# Fitting an antibody Fv to a helical face of a Bacillus YqaH family protein

The binder covers a largely helical surface of a YqaH family protein from Bacillus, where alanines, leucines and isoleucines lie among glutamates, lysines and histidines. All structures and binding effects here are computed, not measured.

Target sequence: MNLDKFLKNDREKAEELLKATHALVIESMLKAWIDKDYTACVKHAALIISHCQDLKRMETCKALQETLDALSEKEISRLGRGDLNQIK

Starting Fv: VH: QVQLVQSGAEVRKPGASVTVSCKTSGYTFTGSNIVWVRQAPGQGLEWMGVIILAVNVAYFAQKFKGRVTLTRDTSTSTVFMELSSLRSDDTAIYYCARKEYYFSDDDWVGRIDFWGQGTLVTVSS VL: DIVMTQSPLSLPVTPGEAASISCRSSQSLSIFGGPTLLDWYLQKPGQSPQLLIYLVSNRFTGVPHRFSGSGSGTEFTLKISRVEAEDVGVYYCMQSLYSYTFGQGTKVEIK

The two are predicted to dock like this:
């Protein structure tokens, strides 16, 4: 499943956005494009961009959390056997 | 147990409007789309439109564009289809159906898996 | 618009015999090498349609193994290996590439 890119707390929302964006791209945007309905194309494209920006923010949050976890673990290793319970 | 329960039969005169409701249960309302299909007496299935519930975006078959409106009420998990400027050839059974997305073979796949019971709309002068 | 053409439109069968229903599309039902968006539905007398096969060949949950779908390009087939009395009804192919278009339907009846 593609949800590994997201923090566990974000996965339900991310899945909802992924499904909605897929329907926008494959169904509504494609139909608007085939029908040459450029007003609808602009409307759908704006929604696609907004959802992709939200998904990108969620990915960035995951990557940032991984970096922070790595830096905390490195600092603990440098100090020896630090108390990991205090970080939580 | 996914269910789509539609409102009861309607009778209208030409030129009027009708609204058919479709109440969903047994799944997350905004996690799927609702497709509207009709069937005239003795005829086949004809797509009318679809609403993407997560974003409240609808699109329609060309034949119905301008006459059909799809709306949602998230608080009651209900979708509404309004057909305006009714004609006698709009006499049909109207169905709502759920289009669900699932992940298969590294891609999202949509399928229409559950249907409402149908709503007969009769347009007669 | 994508036109879906079914044949035959009427198919009387003897119980236990095989049945075959053809569906032809006016254009390809896939984009960018993606899946082929061809589904099969059964509408039993007095009932709403029900999904049988999705993406050409995948049986939906609870659909008996006597139903199989195949095809490629613009030509698709639904087969019933041994028709049972409960299989009577109208069978529709449907495409969902960017809209939804049904074939005319094939009425399967016990002879």
């Amino acid at each position: 499943m593609n949800l590994d890119k997201f923090l566990k707390n974000d996965r339900e929302k991310a899945e909802e956005l992924l499904k909605a964006t897929h329907a926008l791209v494959i169904e509504s945007m494609l139909k608007a494009w085939i029908d040459k309905d450029y007003t609808a194309c602009v409307k759908h494209a704006a929604l696609i961009i907004s959802h992709c920006q939200d998904l990108k923010r969620m990915e960035t949050c995951k990557a940032l959390q991984e970096t922070l976890d790595a830096l905390s673990e490195k600092e603990i290793s440098r100090l020896g056997r630090g108390d990991l319970n205090q970080i939580k | 147990q996914v269910q789509l329960v539609q409102s009861g039969a309607e009778v209208r005169k030409p030129g009027a409007s009708v609204t058919v409701s479709c109440k969903t249960s047994g799944y997350t309302f905004t996690g799927s789309n609702i497709v509207w299909v009709r069937q005239a007496p003795g005829q086949g299935l004809e797509w009318m439109g679809v609403i993407i519930l997560a974003v409240n975006v609808a699109y329609f078959a060309q034949k119905f564009k301008g006459r059909v409106t799809l709306t949602r009420d998230t608080s009651t998990s209900t979708v509404f289809m309004e057909l305006s400027s009714l004609r006698s050839d709009d006499t049909a059974i109207y169905y709502c159906a759920r289009k669900e997305y699932y992940f298969s073979d590294d891609d999202w796949v949509g399928r229409i898996d559950f249907w409402g019971q149908g709503t007969l709309v009769t347009v007669s002068s | 618009d994508i036109v879906m053409t079914q044949s035959p439109l009427s198919l009387p069968v003897t119980p236990g015999e095989a049945a075959s229903i053809s569906c032809r599309s006016s254009q390809s039902l896939s984009i960018f090498g993606g899946p082929t968006l061809l589904d099969w539905y059964l509408q039993k007398p007095g009932q709403s349609p029900q999904l049988l096969i999705y993406l050409v060949s995948n049986r939906f949950t609870g659909v008996p193994h006597r139903f199989s779908g195949s095809g490629s390009g613009t030509e698709f087939t639904l087969k019933i290996s041994r028709v049972e009395a409960e299989d009577v009804g109208v069978y529709y192919c449907m495409q969902s590439l960017y809209s939804y278009t049904f074939g005319q339907g094939t009425k399967v009846e016990i002879k």

Numbering runs sequentially along each chain and follows no antibody scheme.

## Heavy-chain N33D/V57K

N33 in CDR-H1 grazes target A23 and E27, while V57 in CDR-H2 rests on target L24. With both changes included, the binder is predicted to underperform the starting design. No reliable pose emerges, but an acid near E27 and a charge against leucine are both plausible costs.

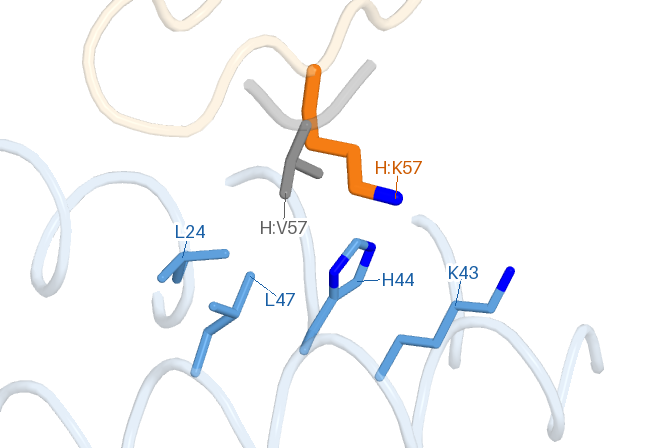
Heavy-chain V57K, old side chain gray and new orange, with target L24, K43, H44 and L47 in blue. Throughout, dashed lines are the polar contacts of just the one model drawn; the text follows the consensus of the predictions, so the two can differ.

## Heavy-chain Y59W/K99Q

Y59 in CDR-H2 hydrogen-bonds to target E27 and lies against S28 and K31; K99 in CDR-H3 forms a salt bridge with the same glutamate. Modelled binding moves downward from the start. The new contacts are uncertain, though either the lost charge pair or tryptophan's bulk could be responsible.

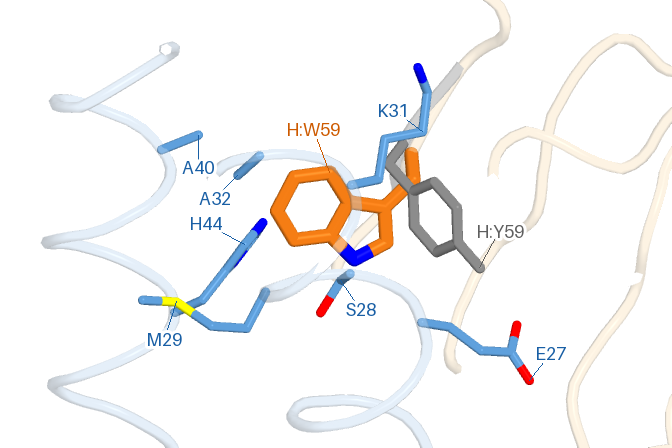
Heavy-chain Y59W, overlaid on the earlier pose, near target E27, S28 and K31.

## Light-chain L97M/Y98N

In CDR-L3, L97 brushes target I26 and L30, and Y98 covers target L30, K31 and I34. One would expect this variant to bind more weakly than the starting design. It cannot be placed confidently, but asparagine seems a poor match for that largely nonpolar patch.

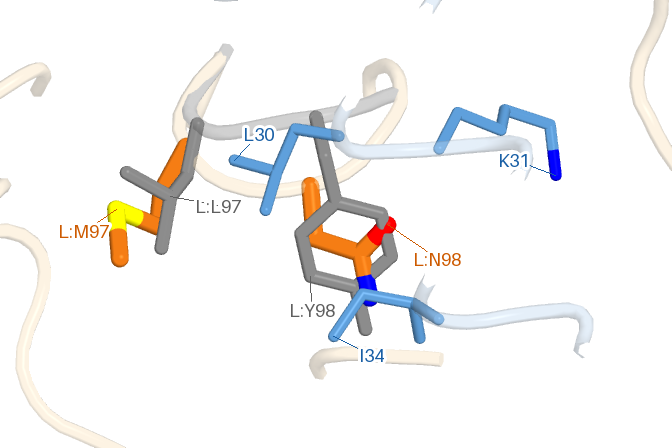
Light-chain L97M/Y98N, overlaid on the earlier pose, with target L30, K31 and I34.

## Heavy-chain I52V and light-chain Y98F

I52 in CDR-H2 sits against target A23 and L24, and Y98 against target L30, K31 and I34. Should both be changed, recognition is predicted to deteriorate. The geometry is unresolved; trimming the isoleucine may loosen packing, or the tyrosine's hydroxyl may matter in a way its contacts do not show.

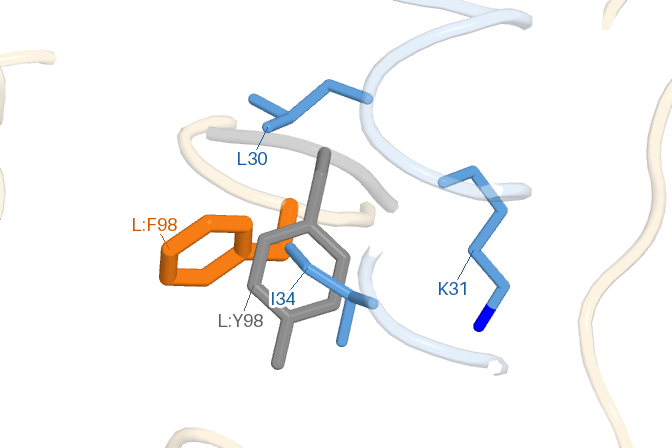
Light-chain Y98F beside target L30, K31 and I34.

## Heavy-chain W108R and light-chain Y98R

W108 in CDR-H3 lies across target L18, K19 and H22, with a backbone hydrogen bond to the histidine. Y98 covers the patch around target I34. As long as both arginines are present, the binder is expected to trail the starting design. No dependable pose results, but replacing two rings with positive charges near target lysines probably sacrifices packing and adds repulsion.

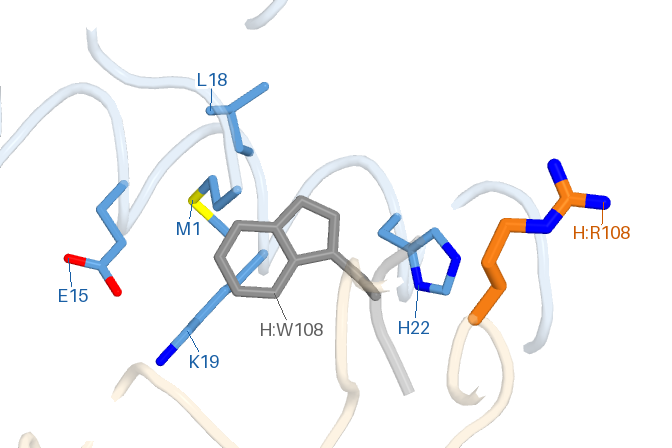
Heavy-chain W108R near target L18, K19 and H22.

## Heavy-chain F103Y and light-chain S99F

F103 in CDR-H3 meets target M1, and S99 in CDR-L3 just reaches target K31. Computed binding falls relative to the start. Without a trustworthy structure, crowding by the new light-chain ring is only a guess.

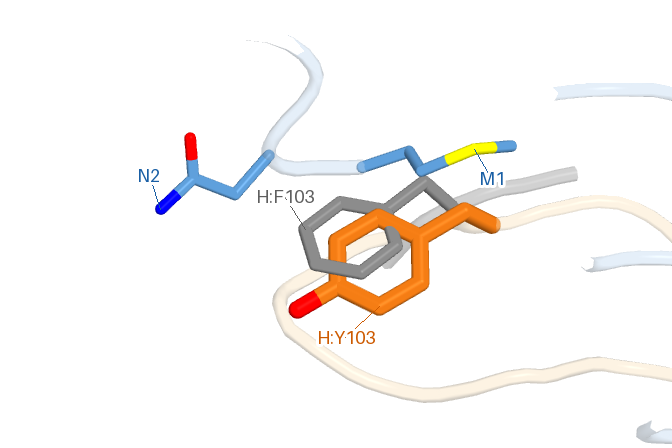
Heavy-chain F103Y beside target M1 and N2.

## Heavy-chain A54G

A54 in CDR-H2 makes glancing contact with target E16 and A20. One would expect the glycine variant to bind more tightly than the start, and it becomes the best design so far. G54 only skims A20, so contacts do not explain the gain; extra backbone freedom may let the loop settle.

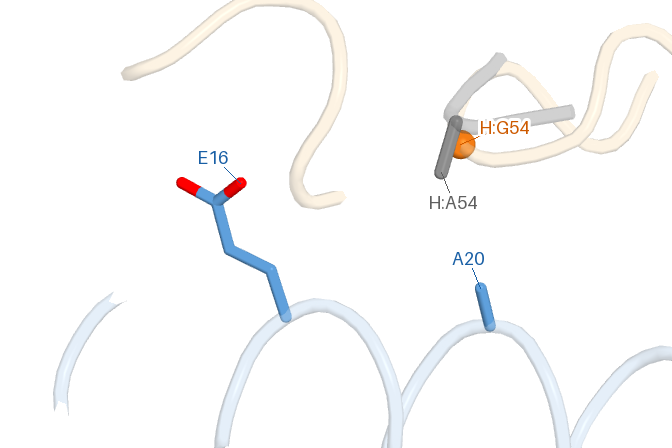
Heavy-chain A54G opposite target E16 and A20.

## Light-chain Y98E/S99T

Y98 now rests on target L30 and I34, with S99 at the edge of target K31. Should these changes be made, predicted recognition deteriorates sharply. The pose is uncertain, but a carboxylate against aliphatic side chains would likely pay heavily for shedding water.

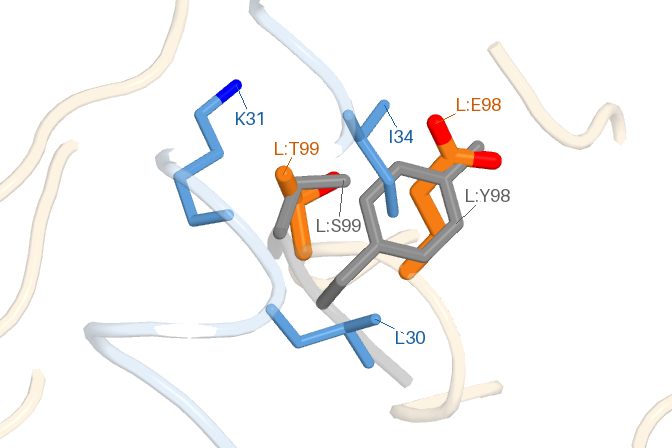
Light-chain Y98E/S99T with target L30, K31 and I34.

## Light-chain I31L

I31 in CDR-L1 lightly touches target L30. With leucine included, the binder is predicted to track the best design so far closely, and the change is not kept. L31 does pack against L30, apparently for little net benefit.

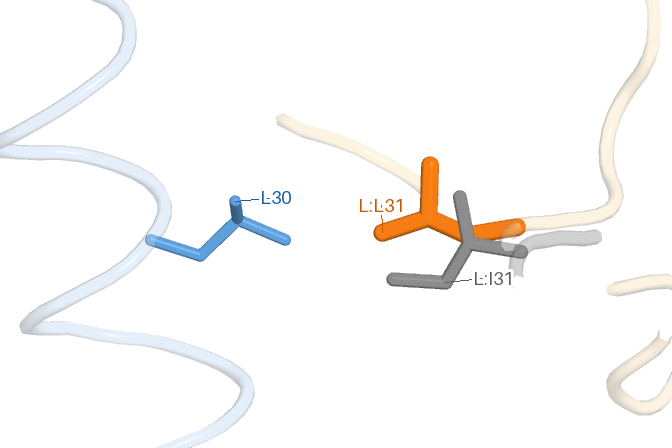
Light-chain I31L next to target L30.

## Heavy-chain Y59L and light-chain Y98R

Y59 hydrogen-bonds to target E27 and contacts S28 and K31, while Y98 covers target L30 and I34. Per the model, binding moves far below that of the best design so far. Neither replacement can be located reliably. Leucine offers the polar site no hydrogen bond, and arginine probably suits the nonpolar patch poorly.

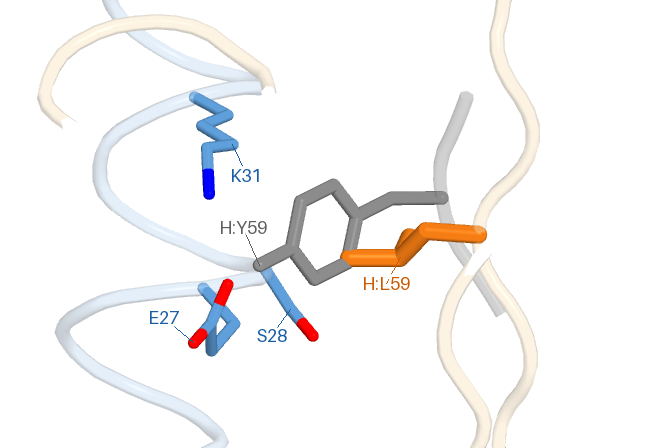
Heavy-chain Y59L facing target E27, S28 and K31.

## Heavy-chain Y101L and light-chain Y98F

Y101 in CDR-H3 lies on target H22, A23 and E27 and hydrogen-bonds to the glutamate; Y98 contacts target L30 and I34. One would expect much weaker binding than with the best design so far. No convincing pose is found. Losing Y101's ring and hydroxyl is a plausible cause, although Y98F may contribute.

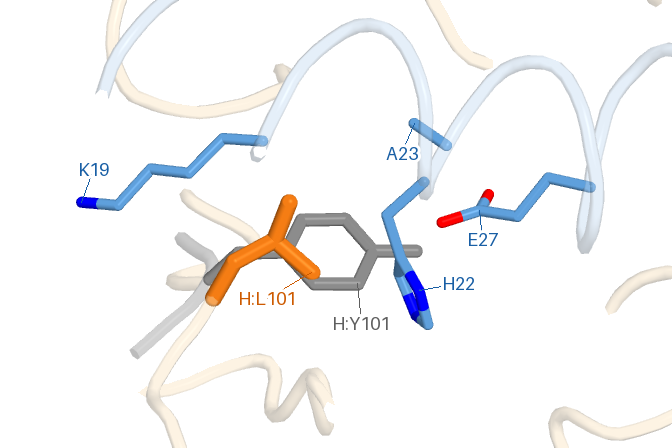
Heavy-chain Y101L among target K19, H22, A23 and E27.

## Heavy-chain Y59S and light-chain Y98V

Smaller residues replace Y59, on target E27, S28 and K31, and Y98, on target L30 and I34. Should both changes be made, recognition is predicted to continue essentially unaltered, and neither is carried forward.

S59 hydrogen-bonds to S28 and the backbone of E27, and V98 retains I34. Heavy-chain G31 gains a backbone hydrogen bond to target K19, while heavy-chain I52 and light-chain I31 pick up target E27 and L30, respectively. Heavy-chain V55 loses target L24 and H51. These shifts may cancel, and neither tyrosine appears indispensable.

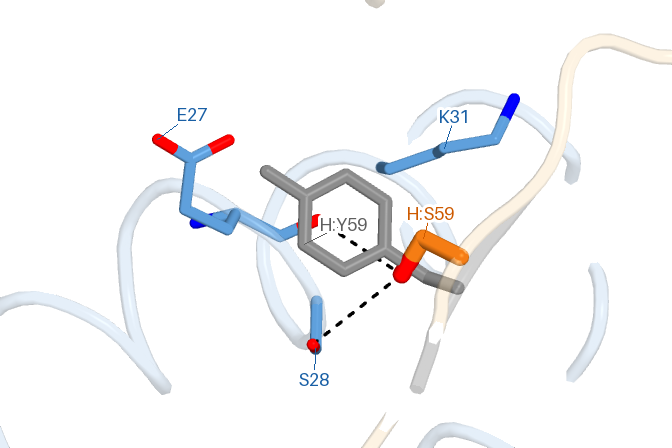
Heavy-chain Y59S beside target E27, S28 and K31.

## Heavy-chain T28H/Y59H

T28 in CDR-H1 grazes target E16, and Y59 spans target E27, S28 and K31. As long as both histidines are included, the binder is predicted to outbind the best design so far, so they join A54G.

H28 hydrogen-bonds to E16. H59 preserves the tyrosine's packing but bonds to S28 instead of E27, and heavy-chain V55 slips off target L24. The added bond to E16 or the compact polar ring at 59 could explain the gain; this variant cannot separate them.

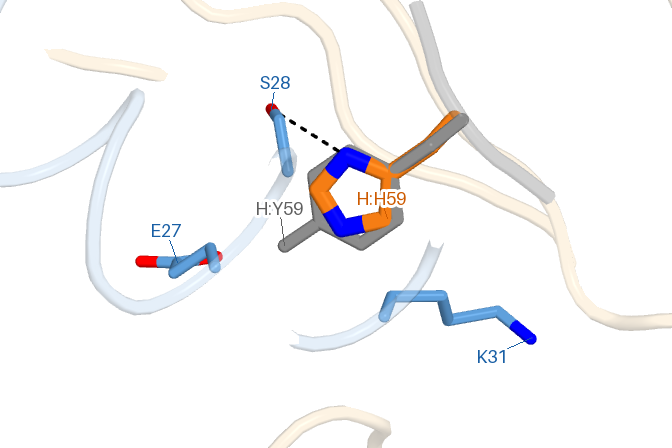
Heavy-chain Y59H against target E27, S28 and K31.

## Light-chain I31L alongside the histidines

In this background, I31 still only brushes target L30. Modelled binding after the change moves neither up nor down appreciably, so isoleucine stays. Leucine again makes fuller contact with L30, which seems insufficient by itself.

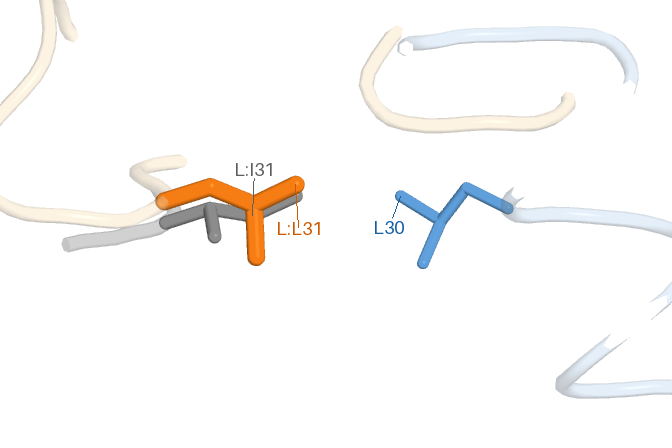
Light-chain I31L with target L30.

## Heavy-chain L53P/G54L

In CDR-H2, L53 has no persistent target contact, and G54 skims target E16 and A20. One would expect this variant to bind more tightly than the best design so far, and both changes are kept.

L54 lies against E16, L17 and A20 of the target, while P53 makes no lasting contact. Heavy-chain I52, V55 and Y101 gain target L24, L47 and K19, respectively. In exchange, heavy-chain W47 leaves target K31, V55 leaves target H51, and H59 loses its bond to target S28.

Since both glycine and leucine appear in improved designs, size alone cannot explain position 54. Proline may shape the loop so that leucine can reach the helix.

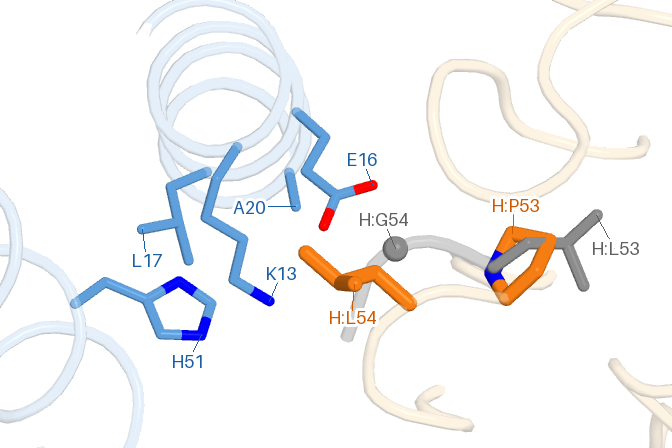
Heavy-chain L53P/G54L near target E16, L17 and A20.

## Heavy-chain G110S and light-chain I31L

G110 in CDR-H3 makes no consistent contact with the target, and I31 just reaches target I26 and L30. Should both changes be made, recognition is predicted to improve over the best design so far, and the pair is retained.

L31 meets L30 as before, and S110 stays out of steady contact. Elsewhere in CDR-H3, Y101 trades packing against target K19 for I26, F103 gains target K19 and H22, and W108 releases target L18 and K19. Because I31L alone was neutral twice, serine may be reshaping the loop, though neither change is tested alone in this background.

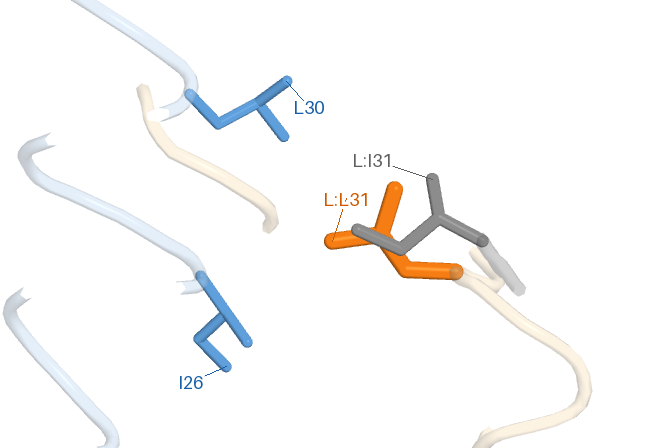
Light-chain I31L beside target I26 and L30.

## The resulting design

The best design overall combines heavy-chain T28H/L53P/A54L/Y59H/G110S with light-chain I31L. It is predicted to bind far better than the start, with moderate confidence in the modelled interface.

Final Fv: VH: QVQLVQSGAEVRKPGASVTVSCKTSGYHFTGSNIVWVRQAPGQGLEWMGVIIPLVNVAHFAQKFKGRVTLTRDTSTSTVFMELSSLRSDDTAIYYCARKEYYFSDDDWVSRIDFWGQGTLVTVSS VL: DIVMTQSPLSLPVTPGEAASISCRSSQSLSLFGGPTLLDWYLQKPGQSPQLLIYLVSNRFTGVPHRFSGSGSGTEFTLKISRVEAEDVGVYYCMQSLYSYTFGQGTKVEIK

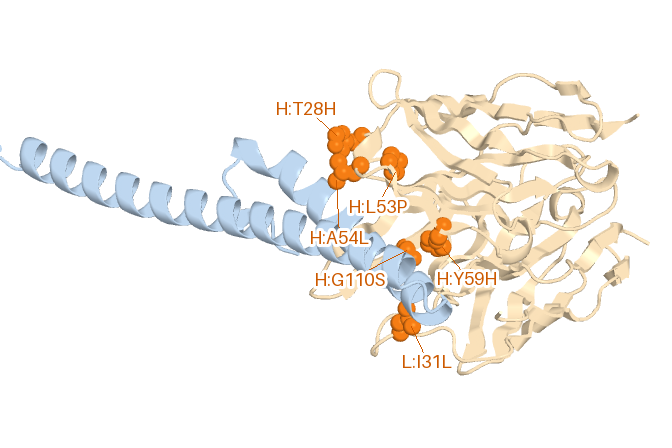
The whole final complex, target pale blue and binder pale orange, with side chains that differ from the start as orange spheres.

## What this target wants

The predictions favor polar partners for the target's charges. Target E27 takes a salt bridge from heavy-chain K99 and hydrogen bonds from heavy-chain Y101 and light-chain Y100. Target E16 accepts bonds from heavy-chain H28 and T30, and target K19 pairs with heavy-chain E100.

Around these, they favor nonpolar cover: aliphatic heavy-chain residues at 52, 54, 55 and 57 over target L17, A20, A23 and L24, and heavy-chain aromatics at 101, 103 and 108 around target H22. Heavy-chain 59 appears to suit a hydrogen-bonding residue no larger than tyrosine, and light-chain 98 accommodates tyrosine or valine against target I34. Heavy-chain 53 and 110 may help through loop shape.

The predictions argue against placing charges on the nonpolar patches or removing heavy-chain K99, Y101 or W108. These warnings come from paired changes, so the blame at any single position remains an inference.